Client: My target, a BON domain-containing protein, offers a helix face with polar and greasy side chains beside an arginine-bearing strand edge. How does a nanobody satisfy both?

Target: MSVSAQVLGYGLPHAIRALVERHQVARAKTTSDLSLARRLRDSVRASDLAVKGLTVYVHDGAVSLYGTVPGTTDRERVLSIVTTIPGVRRIVDHLRLADA

Starting nanobody: QVQLVESVGGLVQPGDSLRLSCAASGPTASIAAMAWFRQVPGKEREFVSHIFVSGLILYADSVEGRFTISRDSAKRTVYLQMNTLAPEDTAAYYCAAWTLTPRDGSTILSPDSWGQGTLVTVSS

Co-folded model of the target and the binder:
């Protein structure tokens, strides 16, 4: 059976649908990560935590935390708040202790 | 991987109390925190309470003052004492464990395990 323009064209609607679905999934993940990052920053601010220079990166629900805290108790309090937020799949803790 | 087994829930009347337990087995030394979440069908899973290995405890505002989280001395079983139950507390309750994995210059904290869930029904 030869590959004709009709045979290649027959698969084209499915390939286009798959590309559109992949794009929509990627946009939903990015939107979810942005919403998660906003909720995380808001929750940390509302909790009056002793953290300086807090930077939050979110990718596919994996949360990377940067910043400086006075001690190990403060580090744990930041982690405690982050673990309460829906959608957090993993935490990568890069927090530093002040004067360490 | 840590495995979690929740106690049987129940059907209770408003104002009643109920106590849930969650027993952890497997490599439990890596557990950093154990937690309770709950879910009403059609809604997002909601944080209820957690306890960190250090003893740090947090409650959701909706349950603070009514629910108490605790653990056994071996830190392998956590309990949720639920007092003054209301119909709004009706949900599937899930136990979860957060575990630590050291990695080059950082620490990864992951929600490694979830229980199967146990139904608590507070009749109206």
């Amino acid at each position: 059976m030869s590959v004709s323009a009709q045979v290649l064209g027959y698969g084209l609607p499915h390939a286009i649908r798959a590309l559109v679905e992949r794009h929509q999934v990627a946009r939903a993940k990015t939107t979810s990560d942005l919403s998660l990052a906003r909720r995380l920053r808001d929750s940390v601010r509302a909790s009056d935590l002793a953290v300086k220079g807090l930077t939050v990166y979110v990718h596919d629900g994996a949360v990377s935390l940067y910043g400086t805290v006075p001690g190990t108790t403060d580090r744990e309090r930041v982690l405690s708040i982050v673990t309460t937020i829906p959608g957090v799949r993993r935490i990568v803790d890069h927090l530093r202790l002040a004067d360490a | 991987q840590v495995q979690l087994v929740e106690s049987v829930g129940g059907l209770v009347q408003p104002g009643d109390s109920l106590r849930l337990s969650c027993a952890a087995s497997g490599p439990t030394a890596s557990i950093a925190a154990m937690a309770w979440f709950r879910q009403v069908p059609g809604k997002e899973r909601e944080f209820v309470s957690h306890i960190f290995v250090s003893g740090l405890i947090l409650y959701a505002d909706s349950v603070e003052g009514r629910f108490t989280i605790s653990r056994d001395s071996a830190k392998r079983t956590v309990y949720l004492q639920m007092n003054t139950l209301a119909p709004e507390d009706t949900a599937a309750y899930y136990c979860a464990a957060w575990t630590l994995t050291p990695r080059d210059g950082s620490t990864i904290l992951s929600p490694d395990s979830w229980g199967q869930g146990t139904l608590v029904t507070v009749s109206s």

Consultant: The nanobody's CDR2 loop meets the helix around target E76 and S80, while CDR3 pairs backbone to backbone with target I91 and D93. Numbering is sequential along each chain, without an antibody scheme. All structures and binding effects here come from computation, not measurement.

Client: Is the binder better with T99→S/S106→A? Its T99 has no steady contact, and S106 rests against target H94.

Consultant: No, the two designs are predicted to be on par. S99 stays clear and A106 still meets H94, so the serine hydroxyl seems dispensable.

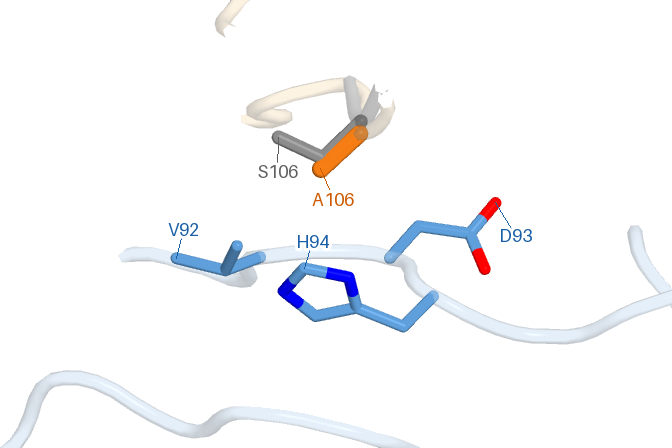
Binder S106→A near target H94, with old side chains gray, new ones orange and target residues blue. Throughout, dashed lines are the polar contacts of just the one model drawn; a bond that most other predictions lack is treated as absent in the text.

Client: Is it improved by R103→I/I108→V? Binder R103 has no lasting contact, and I108 lies against target R90.

Consultant: It appears not; predicted binding worsens. I103 only grazes R90, while V108 loses it and just brushes target I91 and V92. Lost packing may matter, but neither substitution is isolated.

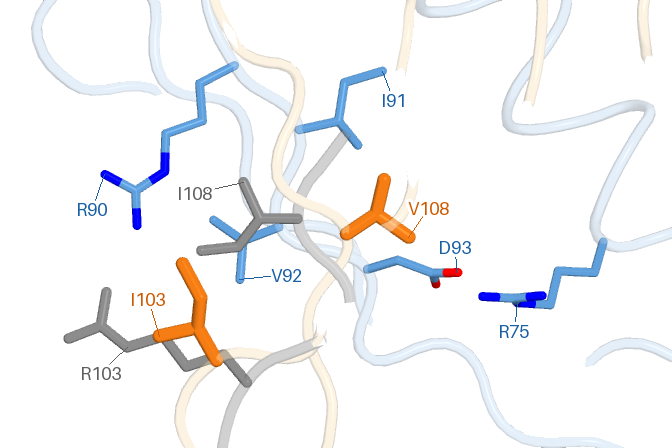
Binder R103→I/I108→V near target R90, I91 and V92.

Client: Suppose S54→H/L56→N/S106→V were introduced. Binder S54 hydrogen-bonds to target E76, L56 covers E76 and R77, and S106 meets H94.

Consultant: Binding would probably weaken greatly, and no reliable bound structure emerges. Replacing both a small hydrogen-bond donor and its greasy neighbor may unsettle the hold on E76.

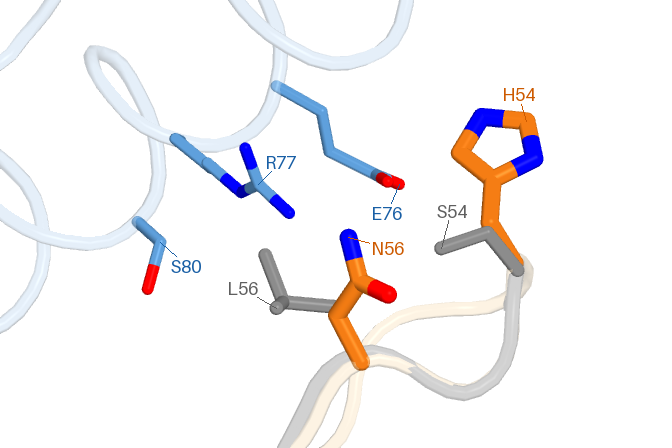
Binder S54→H/L56→N near target E76, R77 and S80.

Client: Does F52→I/S106→N/L109→I bring stronger binding? Binder F52 lies on target E76 and S80, S106 on H94, and L109 on I91, with which it also shares a backbone hydrogen bond.

Consultant: No, predicted binding weakens sharply, leaving the placement uncertain. Both the helix and strand contacts are altered, so either could be responsible.

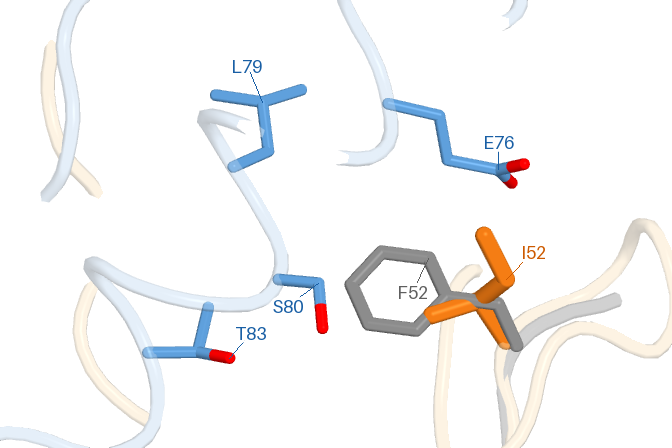
Binder F52→I near target E76, L79 and S80.

Client: What does L109→I alone do to that contact with target I91?

Consultant: It greatly weakens predicted binding, with no dependable complex, so it could account for the previous loss by itself. Isoleucine is as greasy as leucine but branches next to the backbone, which suggests that shape matters here.

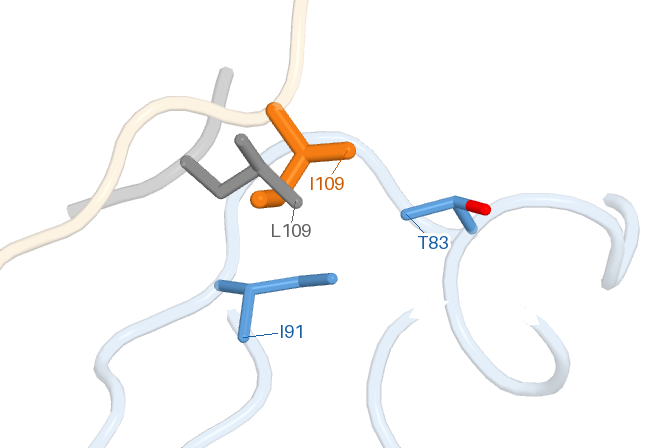
Binder L109→I near target T83 and I91.

Client: Does H50→L/P111→W bind more tightly? Binder H50 hydrogen-bonds to target S80 and T83, and P111 sits against R89.

Consultant: No, far less tightly in the prediction, and its position is unresolved. Leucine cannot make histidine's hydrogen bonds, and tryptophan may crowd the strand, though their effects cannot be separated.

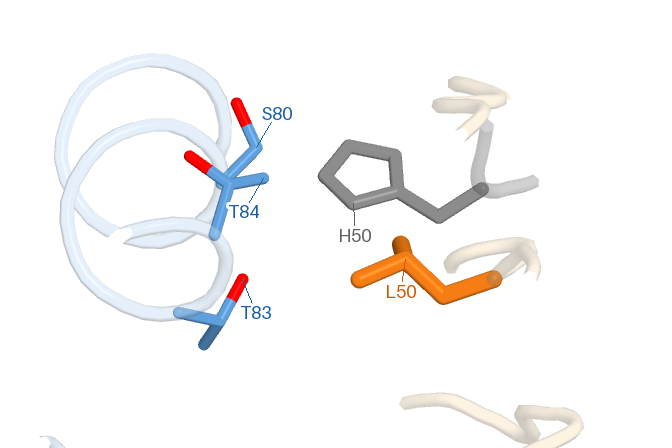
Binder H50→L near target S80, T83 and T84.

Client: Is the L58→K version a better binder? Its leucine only skims target S80, I81 and T84.

Consultant: Yes, it is predicted to be better and becomes the current lead. K58 settles against T84, and binder L109 gains contact with target L79. Lysine's long, flexible stem may reach the helix more easily.

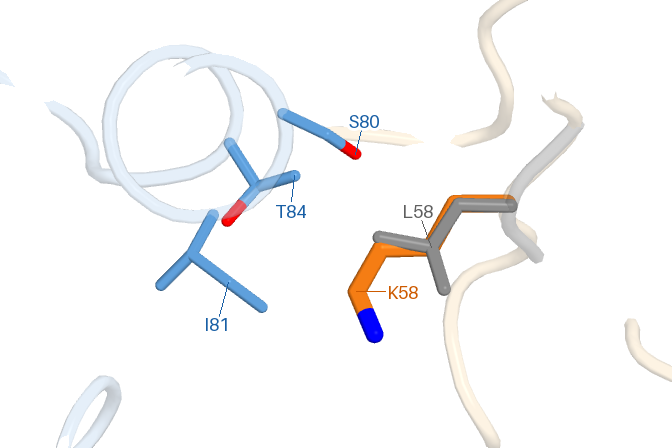
Binder L58→K near target S80, I81 and T84.

Client: Is the current lead improved by S54→N/L109→F? Binder S54 bonds to target E76, and L109 touches L79 and I91.

Consultant: It appears not; modelled binding is far worse, with no trustworthy arrangement. Both replacements are larger and may overfill their sites.

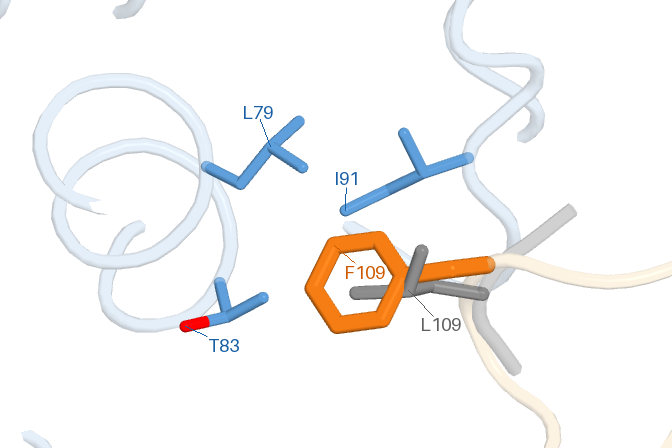
Binder L109→F near target L79, T83 and I91.

Client: Suppose S54→N/I108→V/L109→H went in, altering those same contacts plus binder I108's with target R90.

Consultant: Binding would probably fall steeply, and the model finds no convincing fit. A polar ring seems ill suited to target L79 and I91, although S54→N is shared with the previous design and could contribute.

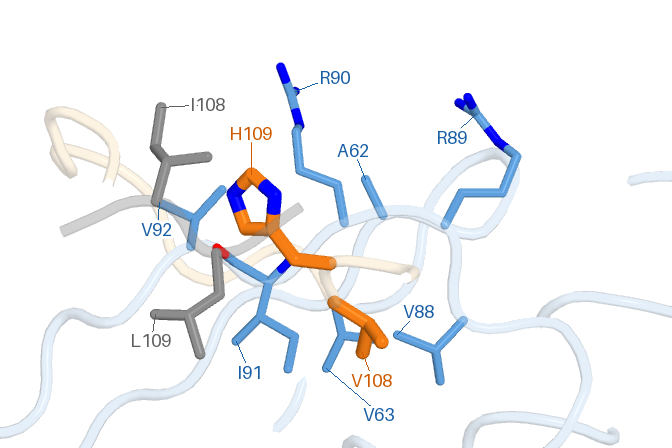
Binder I108→V/L109→H near target R90, I91 and V92.

Client: Does I108→M, at the position resting on target R90, bring stronger binding?

Consultant: No; predicted binding matches the current lead, which stays. Methionine still covers R90, though binder L109 loses its packing against target I91. Another greasy chain apparently suits the arginine's hydrocarbon stem.

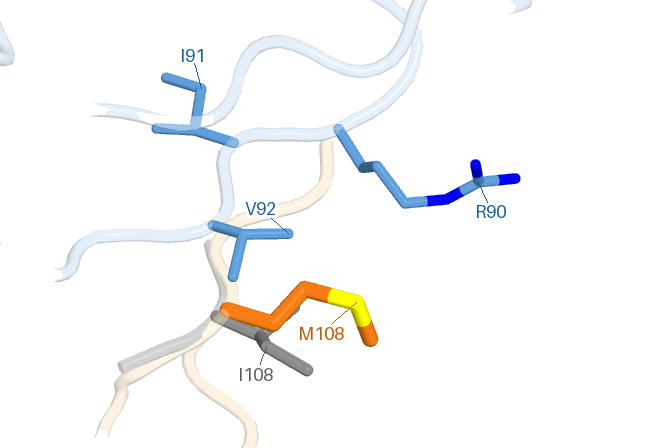
Binder I108→M near target R90, I91 and V92.

Client: What does F52→A/L56→F/S110→K do? Binder F52 spans target E76, L79 and S80, L56 covers E76 and R77, and S110 grazes R89 and R90.

Consultant: It severely weakens computed binding, leaving no clear docking position. Alanine removes a broad ring, and lysine brings positive charge near two arginines; either might hurt.

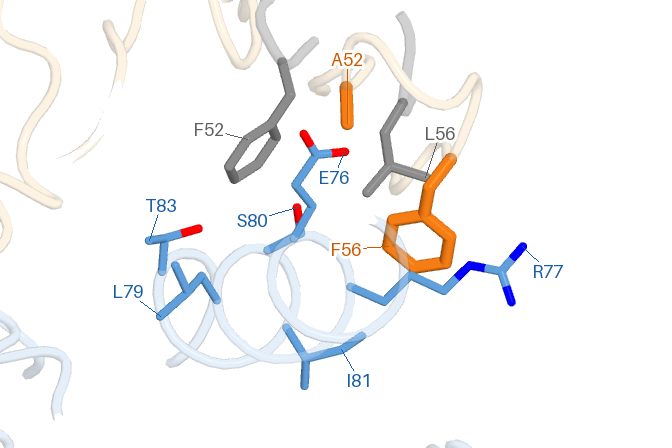
Binder F52→A/L56→F near target E76, R77, L79 and S80.

Client: Does F52→V/W98→L bind more tightly? Besides F52 on the helix, this changes binder W98, which lies across target T83, V88 and I91.

Consultant: No, it is expected to bind much less tightly, and its orientation is uncertain. The smaller side chains probably cannot cover what two aromatic rings do.

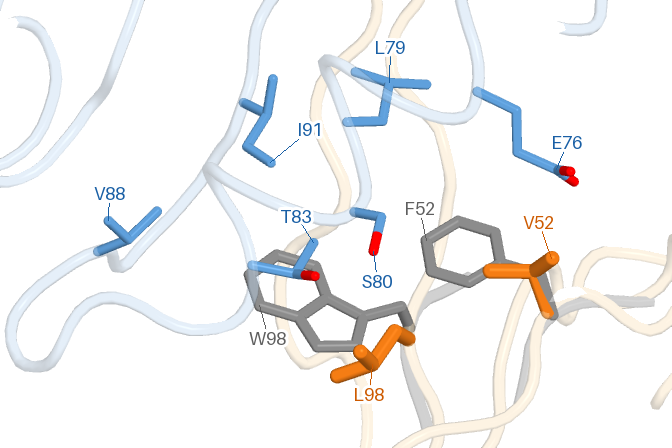
Binder F52→V/W98→L near target L79, T83, V88 and I91.

Client: Is F52→T/L109→K a better binder? Both original residues touch target L79, with F52 also on E76 and S80, and L109 on I91.

Consultant: No, it is predicted to be far poorer, without a credible complex. Losing the ring while putting a charge against greasy residues is a plausible cause.

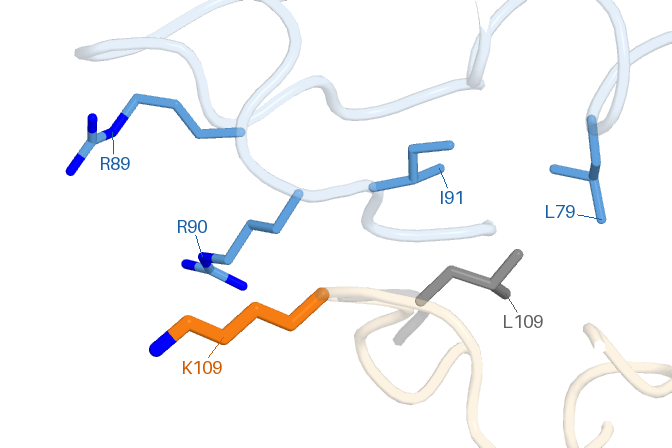
Binder L109→K near target L79 and I91.

Client: Is the binder improved by S54→A alone, at the serine bonded to target E76?

Consultant: It appears not; predicted binding worsens. Alanine hardly reaches E76 and has no hydroxyl to offer its carboxylate, so that hydrogen bond probably contributes.

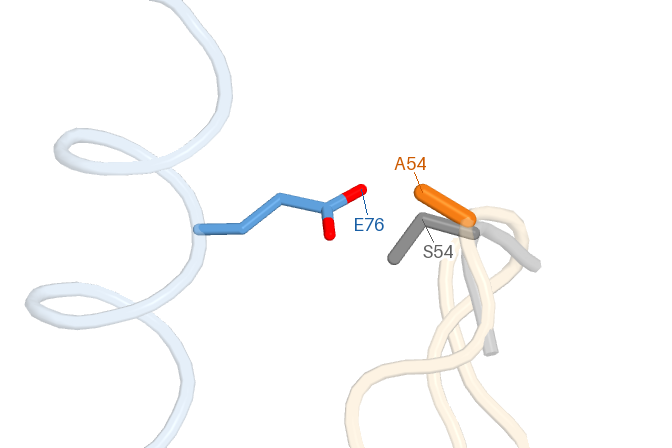
Binder S54→A near target E76.

Client: Suppose S106→I/P111→L were introduced, where the binder meets target H94 and R89 respectively.

Consultant: Binding would likely improve, making this the current lead. I106 keeps H94, while L111 lies against R89 and adds a backbone hydrogen bond to it. Binder W98 also gains R89, though binder E44 and L109 lose packing with target P86 and I91. Unlike proline, leucine has a backbone NH, which may extend the strand pairing, but I106 could share the credit.

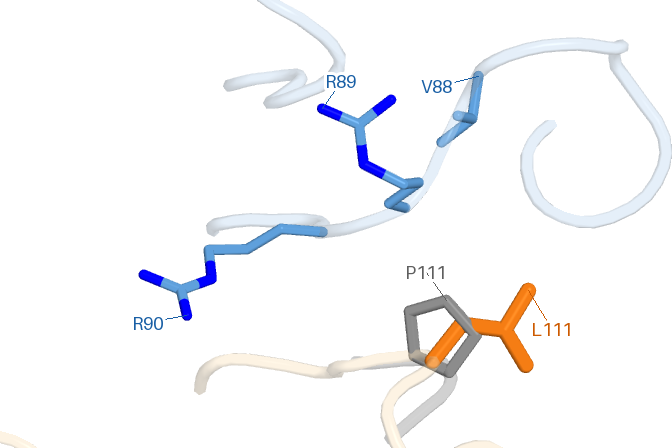
Binder P111→L near target V88, R89 and R90.

Client: Does S54→P/T107→V/S110→A bring stronger binding? Binder S54 bonds to target E76, T107 pairs with D93's backbone, and S110 brushes R89 and R90.

Consultant: No, predicted binding weakens greatly. V107 and A110 keep the old contacts, but P54 loses E76, as does binder F52. That points toward proline disturbing CDR2, without isolating it.

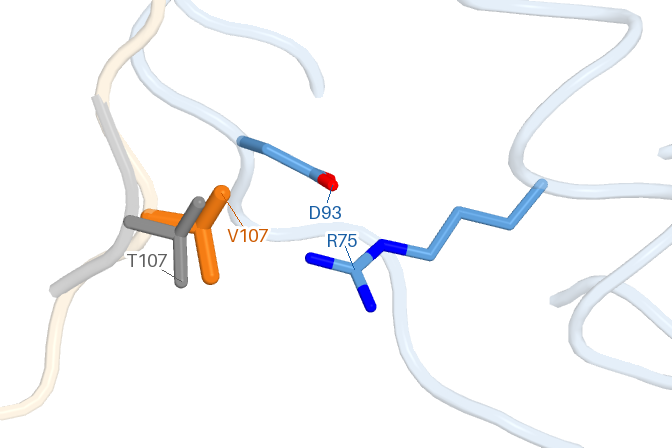
Binder T107→V near target R75 and D93.

Client: What does I108→V do by itself? The isoleucine still rests on target R90.

Consultant: Nothing notable; predicted binding holds steady, and the current lead stays. Valine touches target R90 and V92, while binder L109 loses L79. The earlier loss with R103→I may therefore owe more to that substitution, although the background differs.

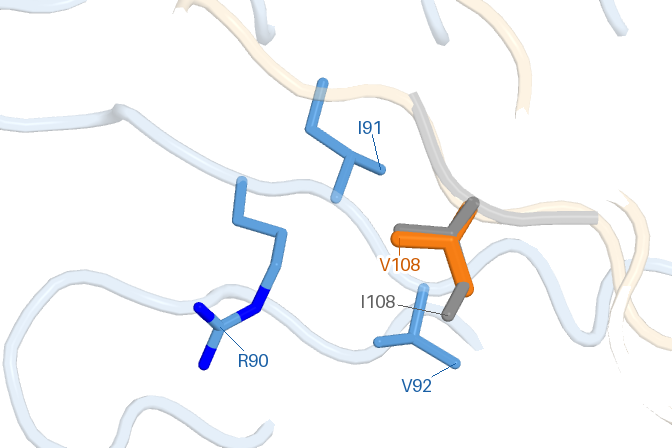
Binder I108→V near target R90, I91 and V92.

Client: Does A33→V/F52→W/P102→I bind more tightly? Binder A33 and P102 have no steady contacts, and F52 covers target E76, L79 and S80.

Consultant: Yes, more tightly by prediction, and it becomes the current lead. W52 covers the same residues, while V33 and I102 stay off the target. Binder E44 gains a salt bridge to target R39 and L109 regains I91, though L56 loses R77. The larger ring or reshaped loops could be responsible.

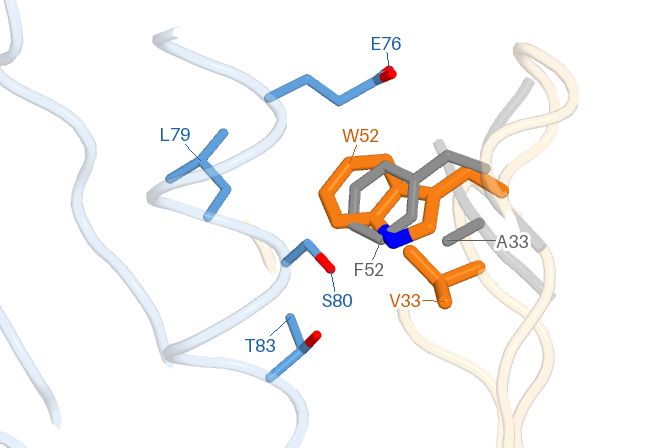
Binder A33→V/F52→W, with target E76, L79 and S80.

Client: Is W52→F/K58→L a better binder? Binder W52 covers target E76, L79 and S80, and K58 lies against I81 and T84.

Consultant: No, they are predicted to be on par, so the current lead stays. F52 keeps those helix contacts, while L58 only skims the target. Tryptophan thus seems inessential, and lysine's earlier advantage may depend on context; the contacts do not explain the tie.

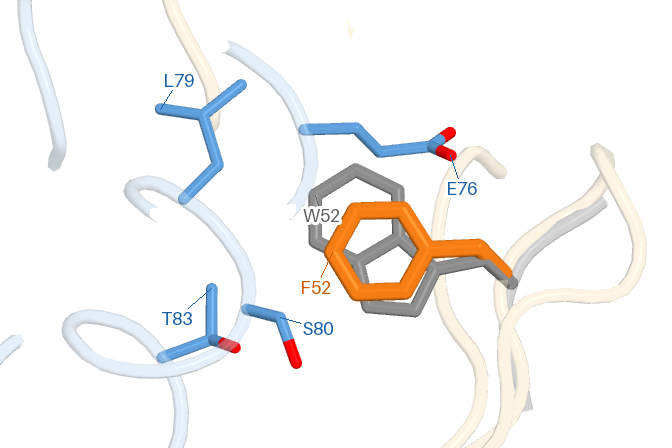
Binder W52→F near target E76, L79 and S80.

Client: Which design is best overall, and what does this target want?

Consultant: The best carries A33→V/F52→W/L58→K/P102→I/S106→I/P111→L. It is predicted to bind far better than the start, with a confidently modelled interface.

Final nanobody: QVQLVESVGGLVQPGDSLRLSCAASGPTASIAVMAWFRQVPGKEREFVSHIWVSGLIKYADSVEGRFTISRDSAKRTVYLQMNTLAPEDTAAYYCAAWTLTIRDGITILSLDSWGQGTLVTVSS

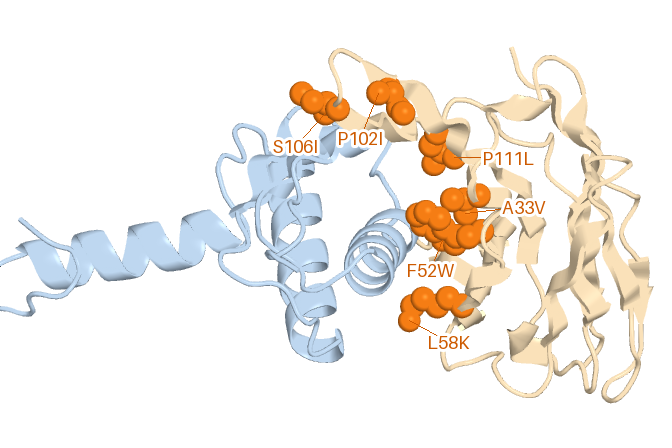
The final complex, with the target pale blue, the binder pale orange and side chains that differ from the start as orange spheres.

Consultant: Along the helix, the predictions favor binder serine 54 bonding to target E76, histidine 50 bonding to S80 and T83, and an aromatic ring at 52. Tryptophan 98 covers target T83, V88 and I91. The cases for 50, 52 and 98 rest on combined substitutions, and lysine 58 helps in at least one background.

Along the strand, they favor backbone pairing through binder 107, 109 and 111, with leucine at 109 and probably at 111. Position 108 accepts isoleucine, methionine or valine, and 106 takes serine, alanine or isoleucine. They argue against replacing leucine 109, even with isoleucine, removing the hydroxyl at 54, or shrinking the aromatic side chains.